Antibody mutations against a biotin-containing carboxylase subunit

The target is the biotin-containing subunit of methylcrotonyl-CoA carboxylase from the Bacteroidota/Chlorobiota group.

Target sequence (residues cited without a prefix): MKLSYKGKILDVESENGLLKVDGTTTPVEIEKCSENILKIKLDGFERTVYIANDNKYAYVFIDGEQYTFQQIDESIEIDETRAETVKNEEQIKPPMPGSVVKLLVQQGQSVEEGAPIIVVEAMKMEITLYSSISGVVTEINVEPGQQVDSDKTLVVIKRNENA

Starting antibody Fv (heavy chain H: and light chain L:, each numbered sequentially): VH: EVQLQQSGAELVKPGASVKLSCTASGFIFGSRNVHWVKQRPEQGLEWIGRIDLRDGRTKYDPKFQGKATITADTSSNSAYLQLSSLTSEDTAVYYCSRRDLHYTMHYWGQGTLVTVSA VL: DIQMTQSPSSLSASLGGKVTITCKASQDVFTNVAWYQHKPGKGPRLLIHYAEMLAPGIPSRFSGSGSGRDYSFSISNLEPEDIATYYCLQFNGLYTFGGGTKLEIK

In silico complex, binder last:
Amino acid sequence: MKLSYKGKILDVESENGLLKVDGTTTPVEIEKCSENILKIKLDGFERTVYIANDNKYAYVFIDGEQYTFQQIDESIEIDETRAETVKNEEQIKPPMPGSVVKLLVQQGQSVEEGAPIIVVEAMKMEITLYSSISGVVTEINVEPGQQVDSDKTLVVIKRNENA
Amino acid sequence: EVQLQQSGAELVKPGASVKLSCTASGFIFGSRNVHWVKQRPEQGLEWIGRIDLRDGRTKYDPKFQGKATITADTSSNSAYLQLSSLTSEDTAVYYCSRRDLHYTMHYWGQGTLVTVSA
Amino acid sequence: DIQMTQSPSSLSASLGGKVTITCKASQDVFTNVAWYQHKPGKGPRLLIHYAEMLAPGIPSRFSGSGSGRDYSFSISNLEPEDIATYYCLQFNGLYTFGGGTKLEIK
Repeated sequence: MKLSYKGKILDVESENGLLKVDGTTTPVEIEKCSENILKIKLDGFERTVYIANDNKYAYVFIDGEQYTFQQIDESIEIDETRAETVKNEEQIKPPMPGSVVKLLVQQGQSVEEGAPIIVVEAMKMEITLYSSISGVVTEINVEPGQQVDSDKTLVVIKRNENA
Repeated sequence: EVQLQQSGAELVKPGASVKLSCTASGFIFGSRNVHWVKQRPEQGLEWIGRIDLRDGRTKYDPKFQGKATITADTSSNSAYLQLSSLTSEDTAVYYCSRRDLHYTMHYWGQGTLVTVSA
Repeated sequence: DIQMTQSPSSLSASLGGKVTITCKASQDVFTNVAWYQHKPGKGPRLLIHYAEMLAPGIPSRFSGSGSGRDYSFSISNLEPEDIATYYCLQFNGLYTFGGGTKLEIK
């Protein structure tokens, strides 16, 4: 699978206790404790890792820090020369059912790629959802405290084409 | 370690042009915005413009339209600021800056002094 | 064009004290405000993002707040390393710095 982190593309594979990143193989012990909780052991050190996914991002919380990786779907990115397949809008959805903790943006606000948009609570964890595009917030469909499921569009961001 | 290395100081004559460079090491510019910022002697910071490295699109402060041209070359991991029709008002330190994933203008170069003198 | 009016232009304060700097935008900037520290010979350093969020590695004695057009930035427990010029930045569409505030510690 391919992930993007801080503009760097990583080729990641995992089989039977071996983690391969861009051809470098590292032994790792992974125990799945629940759907969103892993225990890993790497170089003799054990850590608890919290994970969540949506269609675009993998969210990883480890050692008190959150890491967000962009998932790259190789099966869909066949021909970027056809601009008509590029979406000019993003619908922000929760990666799992939960409740809205707070909105970090307002309707009409400009946001950059990577901007924090909304905080949701799921499984007693707070998850910040980020924009994957630069644009303008055109819709906010929720309020703080609202229960939401994973198919609810919370916020809509439209790409700003004014260059 | 993330570092932005800027080209060296420039001494140029009025009416000329100059092209400044900013090169990243320890990361690839990739899909991140690169900004240019001006500071005249004894004055504050002024945003010039930025380039989005994903698609090459630029935005400029209206004051720098026609003065500044921002380009990038992803193969050399570099961004450029060209200043045209130089005057004494262009004497300044010029900074490049790159956003991080979640933060605007997070990594900064050391600055490049441009001196415009007859 | 969004203008940022930063006040005061200079400050003098004692070690261990607290200072507050304000920026007023000419229109609503929707908390798209950052605060920077700038020392001679170095590039600016990001302190606060989205009006109130600490940047990585920034001590909690730095803080920010505000909404709409009105934004504040404070430094508590002033240390000698805090001698610098401080700038607000709005980034709602375009980018505009405030005029800056020189901080001296006596």

All structures and binding outcomes here come from computation, not measurement.

What does H:H102L do to the starting design? This CDR-H3 histidine hydrogen-bonds to the backbone of the target's G114 and rests against Y130.

Prediction: Affinity is computed to be lower, and the starting design remains the running best. The mutant has no reliable pose. Leucine could pack against a tyrosine, but its side chain cannot hydrogen-bond, which probably matters here.

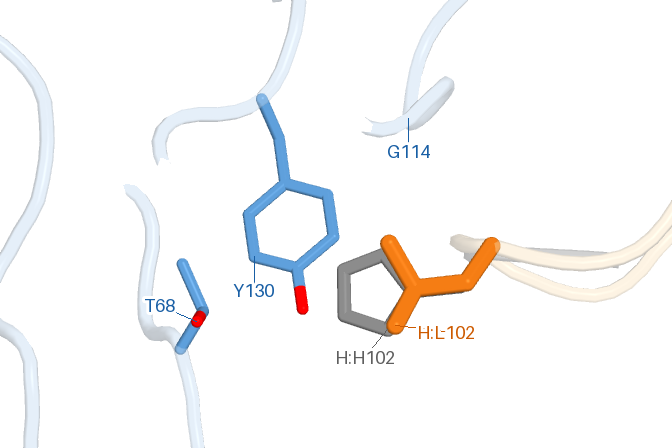
H:H102L overlaid on the earlier pose near T68, G114 and Y130, with the old side chain gray, the new one orange and target residues blue. The close-ups each come from a single predicted structure, whose polar contacts are dashed; the discussion ignores those that don't recur across predictions.

How do H:K59S and L:F30T fare together? The CDR-H2 lysine grazes N160 and N162. The CDR-L1 phenylalanine lies against Q106 and Q109, its backbone hydrogen-bonded to Q109.

Prediction: The pair is computed to be unfavorable and is dropped. No dependable pose emerges. Threonine may be too small to replace the ring's broad contact, though the lysine mutation could also contribute.

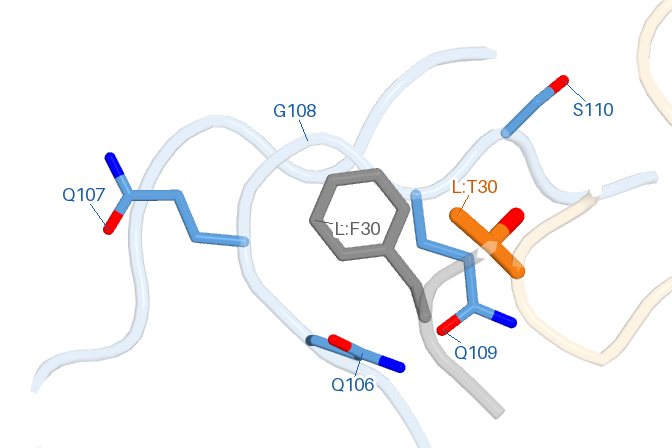
L:F30T beside the target stretch from Q106 to S110.

What about L:T31S, at a CDR-L1 position with no lasting target contact?

Prediction: Predicted affinity is lower, so threonine stays. The mutant cannot be placed with confidence, and direct contacts do not explain why. Threonine's branched side chain may help shape the loop for its neighbors, L:F30 and L:N32.

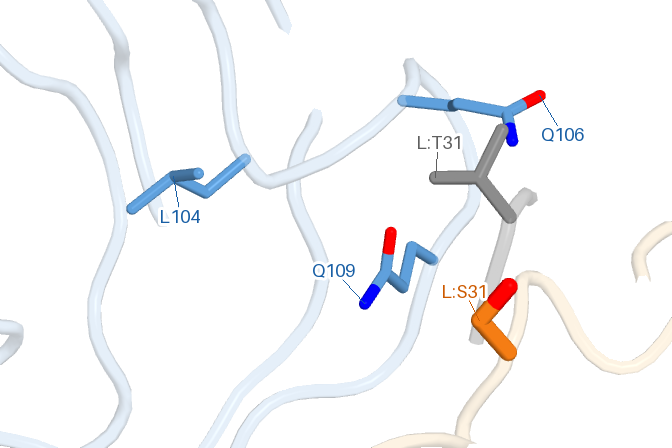
L:T31S with the target's L104, Q106 and Q109.

What follows from L:N92Q in CDR-L3, where asparagine hydrogen-bonds to the backbone of S110?

Prediction: Predicted affinity is higher, and this mutant becomes the running best. Glutamine hydrogen-bonds to the backbones of G108 and S110 and packs against Q109 and S110, while its own backbone also bonds to S110. The extra methylene appears to let the amide reach farther along the strand, outweighing the loss of a salt bridge between H:D55 and R159.

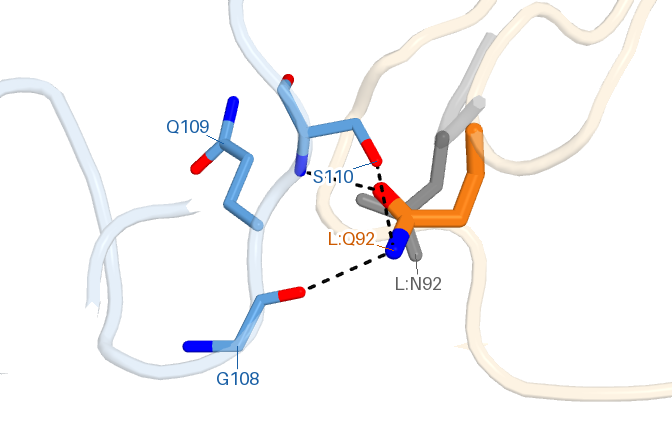
L:N92Q alongside G108, Q109 and S110.

How does H:R99K compare? This CDR-H3 arginine forms a salt bridge with E112 and a hydrogen bond to the backbone of E113.

Prediction: The mutation is computed to be favorable and joins the running best. Lysine keeps the bond to E113 and packs against E112, without the salt bridge. The contacts do not readily explain the gain, although the slimmer side chain may fit more easily.

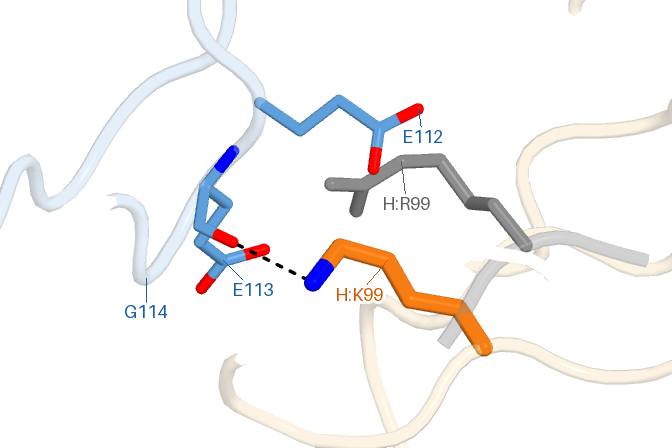
H:R99K next to E112, E113 and G114.

What happens with L:F30N? In the running best, the ring covers Q106, G108 and Q109, and the residue's backbone bonds to Q109.

Prediction: Predicted affinity is much lower, and phenylalanine is retained. Asparagine keeps the backbone bond, still touches Q106 and Q109, and adds a hydrogen bond to Q106, but no longer packs on G108. As with the threonine-containing mutant, the likely lesson is that a small polar group cannot replace a broad hydrophobic face.

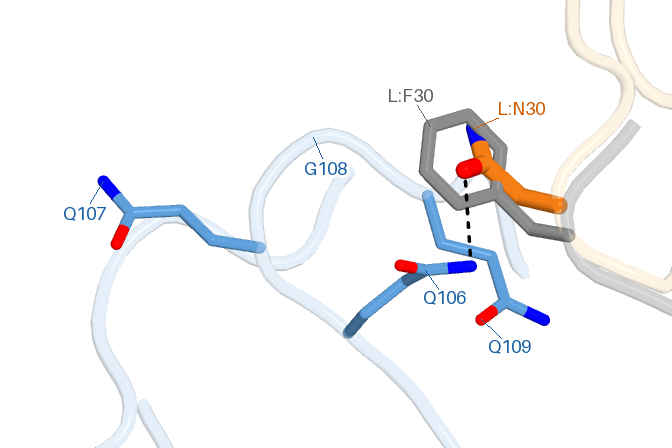
L:F30N with the target segment from Q106 to Q109.

What is the effect of H:L101M with L:F91L? The CDR-H3 leucine brushes the target's Y57, Q70, E113 and G114, and the CDR-L3 phenylalanine just reaches S110.

Prediction: This combination is computed to be unfavorable and is set aside. Methionine packs against Q70, and the new leucine still skims S110. Elsewhere, H:T104 loses its hydrogen bond to E112 and L:F30 its backbone bond to Q109. Either mutation might disturb the support for neighboring loops.

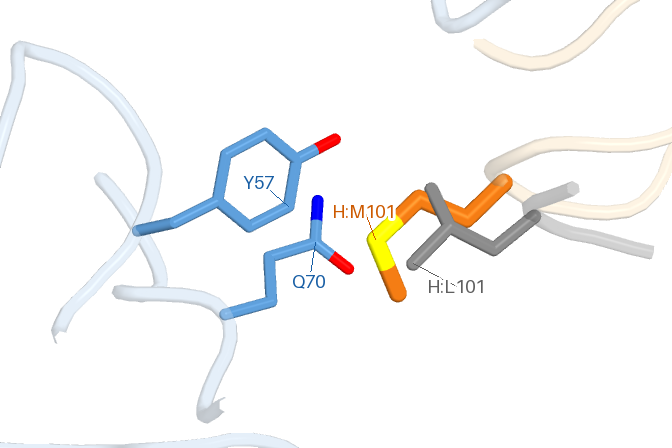
H:L101M near the target's Y57 and Q70.

How does L:Q92L fare? The glutamine hydrogen-bonds to G108 and S110 and lies against Q109 and S110.

Prediction: A much lower affinity is predicted, so glutamine stays. The mutant lacks a trustworthy pose. Leucine is similar in size but has no amide, suggesting that this position depends on hydrogen bonds to the target's backbone more than on filling space.

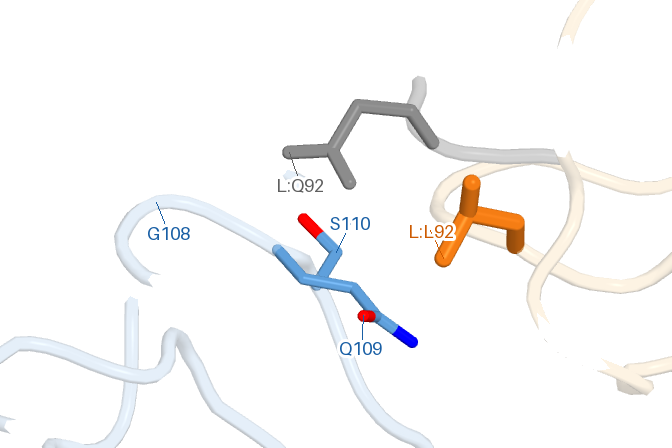
L:Q92L beside G108, Q109 and S110.

What comes of combining L:N32R, L:L94F and L:Y95K? The CDR-L1 asparagine packs against Q109 and hydrogen-bonds to it and to the backbone of S110. In CDR-L3, the leucine grazes N162 and the tyrosine hydrogen-bonds to E112.

Prediction: The set is computed to be strongly unfavorable and is discarded. Its pose is uncertain. Arginine may be too long for the asparagine's place, and lysine, though opposite in charge to E112, lacks tyrosine's rigid shape. The individual effects cannot be separated.

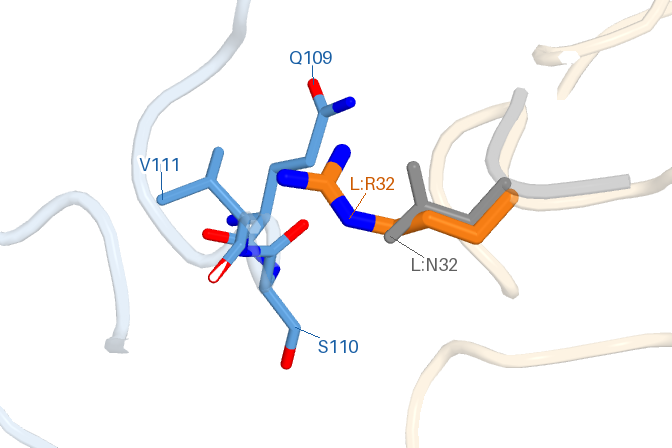
L:N32R overlaid on the earlier pose near Q109, S110 and V111.

What do H:S31A in CDR-H1 and H:D52R in CDR-H2 do? Neither original residue touches the target consistently.

Prediction: Predicted affinity is about the same, and neither is carried forward. Alanine makes no regular contact, and arginine only brushes E161 and A163. H:R50 gains a hydrogen bond to the backbone of E161, H:K59 trades its bond there for one to N162, H:L101 packs against the target's Y57, and H:R57 is no longer close to R159. These rearrangements seem to yield no net benefit.

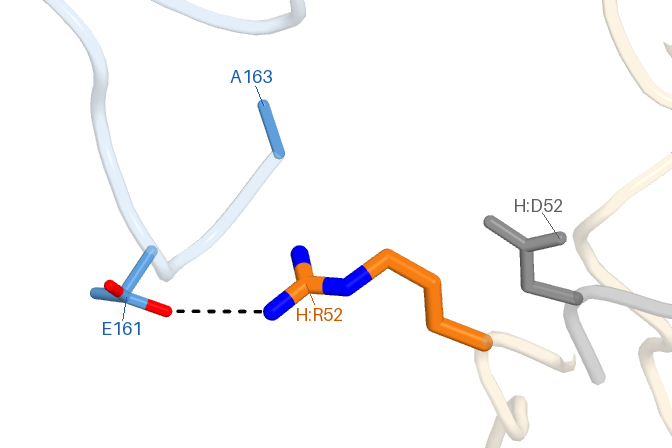
H:D52R near E161 and A163.

How does a mutant with H:S31K, L:Y50R and L:Q92V compare? The serine has no regular contact, the CDR-L2 tyrosine rests on P116, and the glutamine binds along G108 to S110.

Prediction: Affinity is computed to be far lower, leaving the running best unchanged. No convincing pose is found. Valine, like leucine before it, lacks the amide at L:92, and arginine removes an aromatic partner for proline. Both are plausible costs, but neither is isolated here.

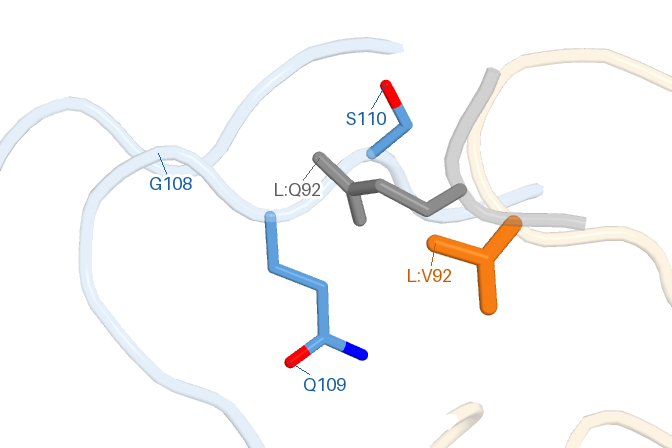
L:Q92V with G108, Q109 and S110.

What about H:D52R paired with H:R57Y? In CDR-H2, the aspartate has no lasting contact, while the arginine sits near the target's R159, also positive.

Prediction: Together they are computed to be favorable, giving a new running best. H:R52 hydrogen-bonds to N162 and the backbone of E161, and H:Y57 packs against N162. H:K59 loses its contacts with those residues, and H:T104 its bond to E112. Since H:D52R brought no gain alongside H:S31A, tyrosine may help by removing charge repulsion and letting the new arginine settle, though it is not tested alone.

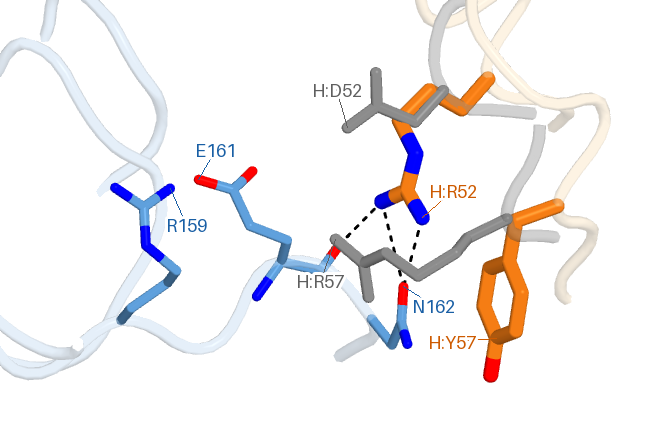
H:R57Y and H:D52R with R159, E161 and N162.

What results from H:G30A, H:N33L and H:T104S? In CDR-H1, the glycine skims E113 and the asparagine has no regular contact. The CDR-H3 threonine now only grazes E112.

Prediction: Higher affinity is predicted, and all three enter the running best. Alanine has no steady contact, leucine brushes E112, and serine hydrogen-bonds to it. H:R50 gains a salt bridge with E112, while H:K99 stops packing against it. Better polar pairing around this glutamate is a likely reason, but no single mutation can take the credit.

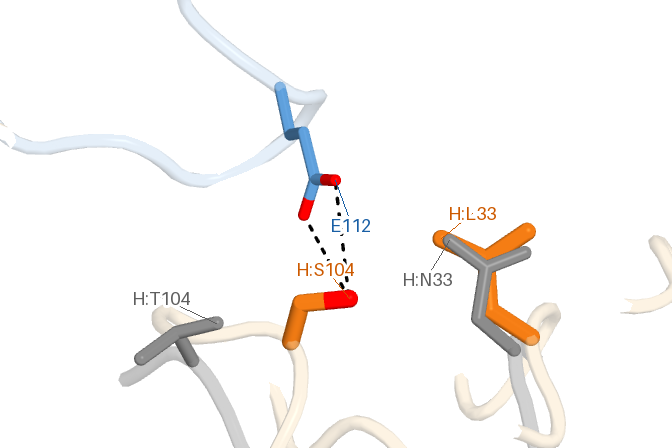
H:T104S and H:N33L around E112.

How do L:N32L and L:Y95Q fare together? The asparagine packs against Q109 and bonds to it and the S110 backbone, and the tyrosine bonds to E112.

Prediction: They are computed to be highly unfavorable and are not kept. The model finds no reliable pose. Leucine cannot make the amide's hydrogen bonds, and flexible glutamine may not meet E112 as tyrosine does. Both mutants that alter these positions change them together, so their relative importance is unresolved.

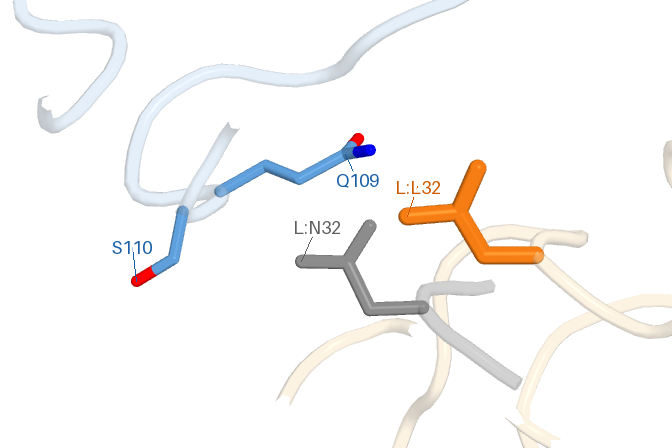
L:N32L beside Q109 and S110.

What happens with H:F27W and L:Y50T? The CDR-H1 phenylalanine lightly touches I9, and the tyrosine packs against P116.

Prediction: Predicted affinity is far lower, and the running best stands. The pose shifts, with tryptophan grazing K8 and threonine making no lasting contact. H:A30 now packs on G7, H:Y57 packs on E161, and H:R50 bonds to the E161 backbone. However, H:R50 loses its salt bridge with E112 and H:R52 its bonds to E161 and N162. Losing the ring on P116, adding bulk at H:27, or both may displace the antibody.

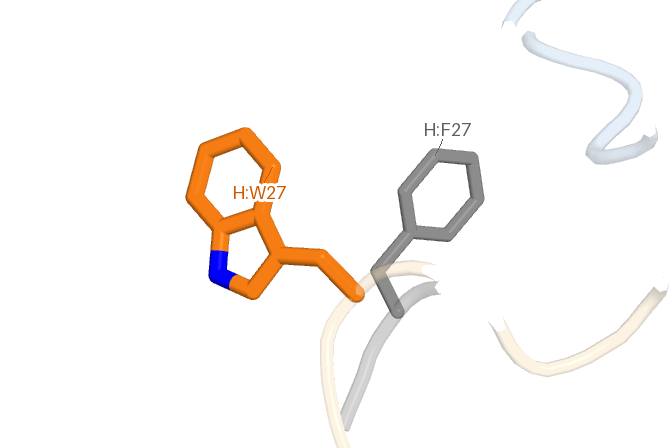
H:F27W, with the earlier binder overlaid on the new pose and no target residue near enough to draw.

The overall best design carries H:G30A, H:N33L, H:D52R, H:R57Y, H:R99K, H:T104S and L:N92Q. Its predicted affinity is much higher than the starting design's, and its interface is modelled with confidence.

Final sequences: VH: EVQLQQSGAELVKPGASVKLSCTASGFIFASRLVHWVKQRPEQGLEWIGRIRLRDGYTKYDPKFQGKATITADTSSNSAYLQLSSLTSEDTAVYYCSRKDLHYSMHYWGQGTLVTVSA VL: DIQMTQSPSSLSASLGGKVTITCKASQDVFTNVAWYQHKPGKGPRLLIHYAEMLAPGIPSRFSGSGSGRDYSFSISNLEPEDIATYYCLQFQGLYTFGGGTKLEIK

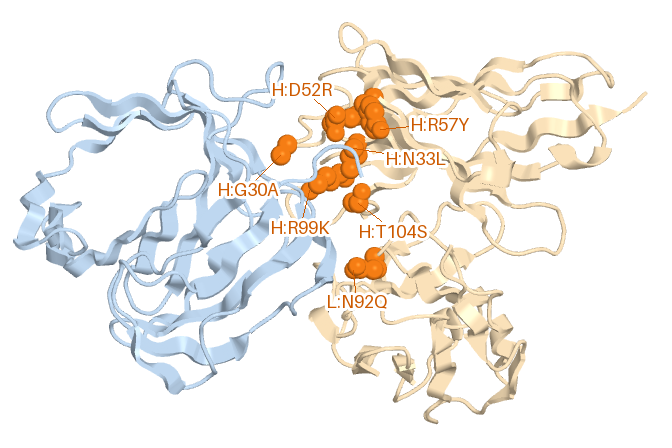
The whole final complex, with the target pale blue, the binder pale orange and side chains that differ from the start as orange spheres.

What does this target want from a binder? Along Q106 to S110, the predictions favor an aromatic ring at L:30 and amides at L:32 and L:92, with glutamine preferred at L:92. Around E112 they favor hydroxyls at H:104 and L:95 and a positive charge at H:50, with lysine at H:99 bonding to the E113 backbone. Histidine at H:102 suits G114 and Y130, while L:Y50 and L:M53 cover P116. Near E161 and N162, the favored pairing is arginine at H:52 with tyrosine at H:57.

The predictions argue against trading hydrogen-bonding side chains for aliphatic ones at L:92 or H:102 and against a small polar residue at L:30. Replacing L:N32, L:Y50 or L:Y95 also looks risky, though each is changed only in combination. Even L:T31, with no steady contact, is computed to be better left as threonine.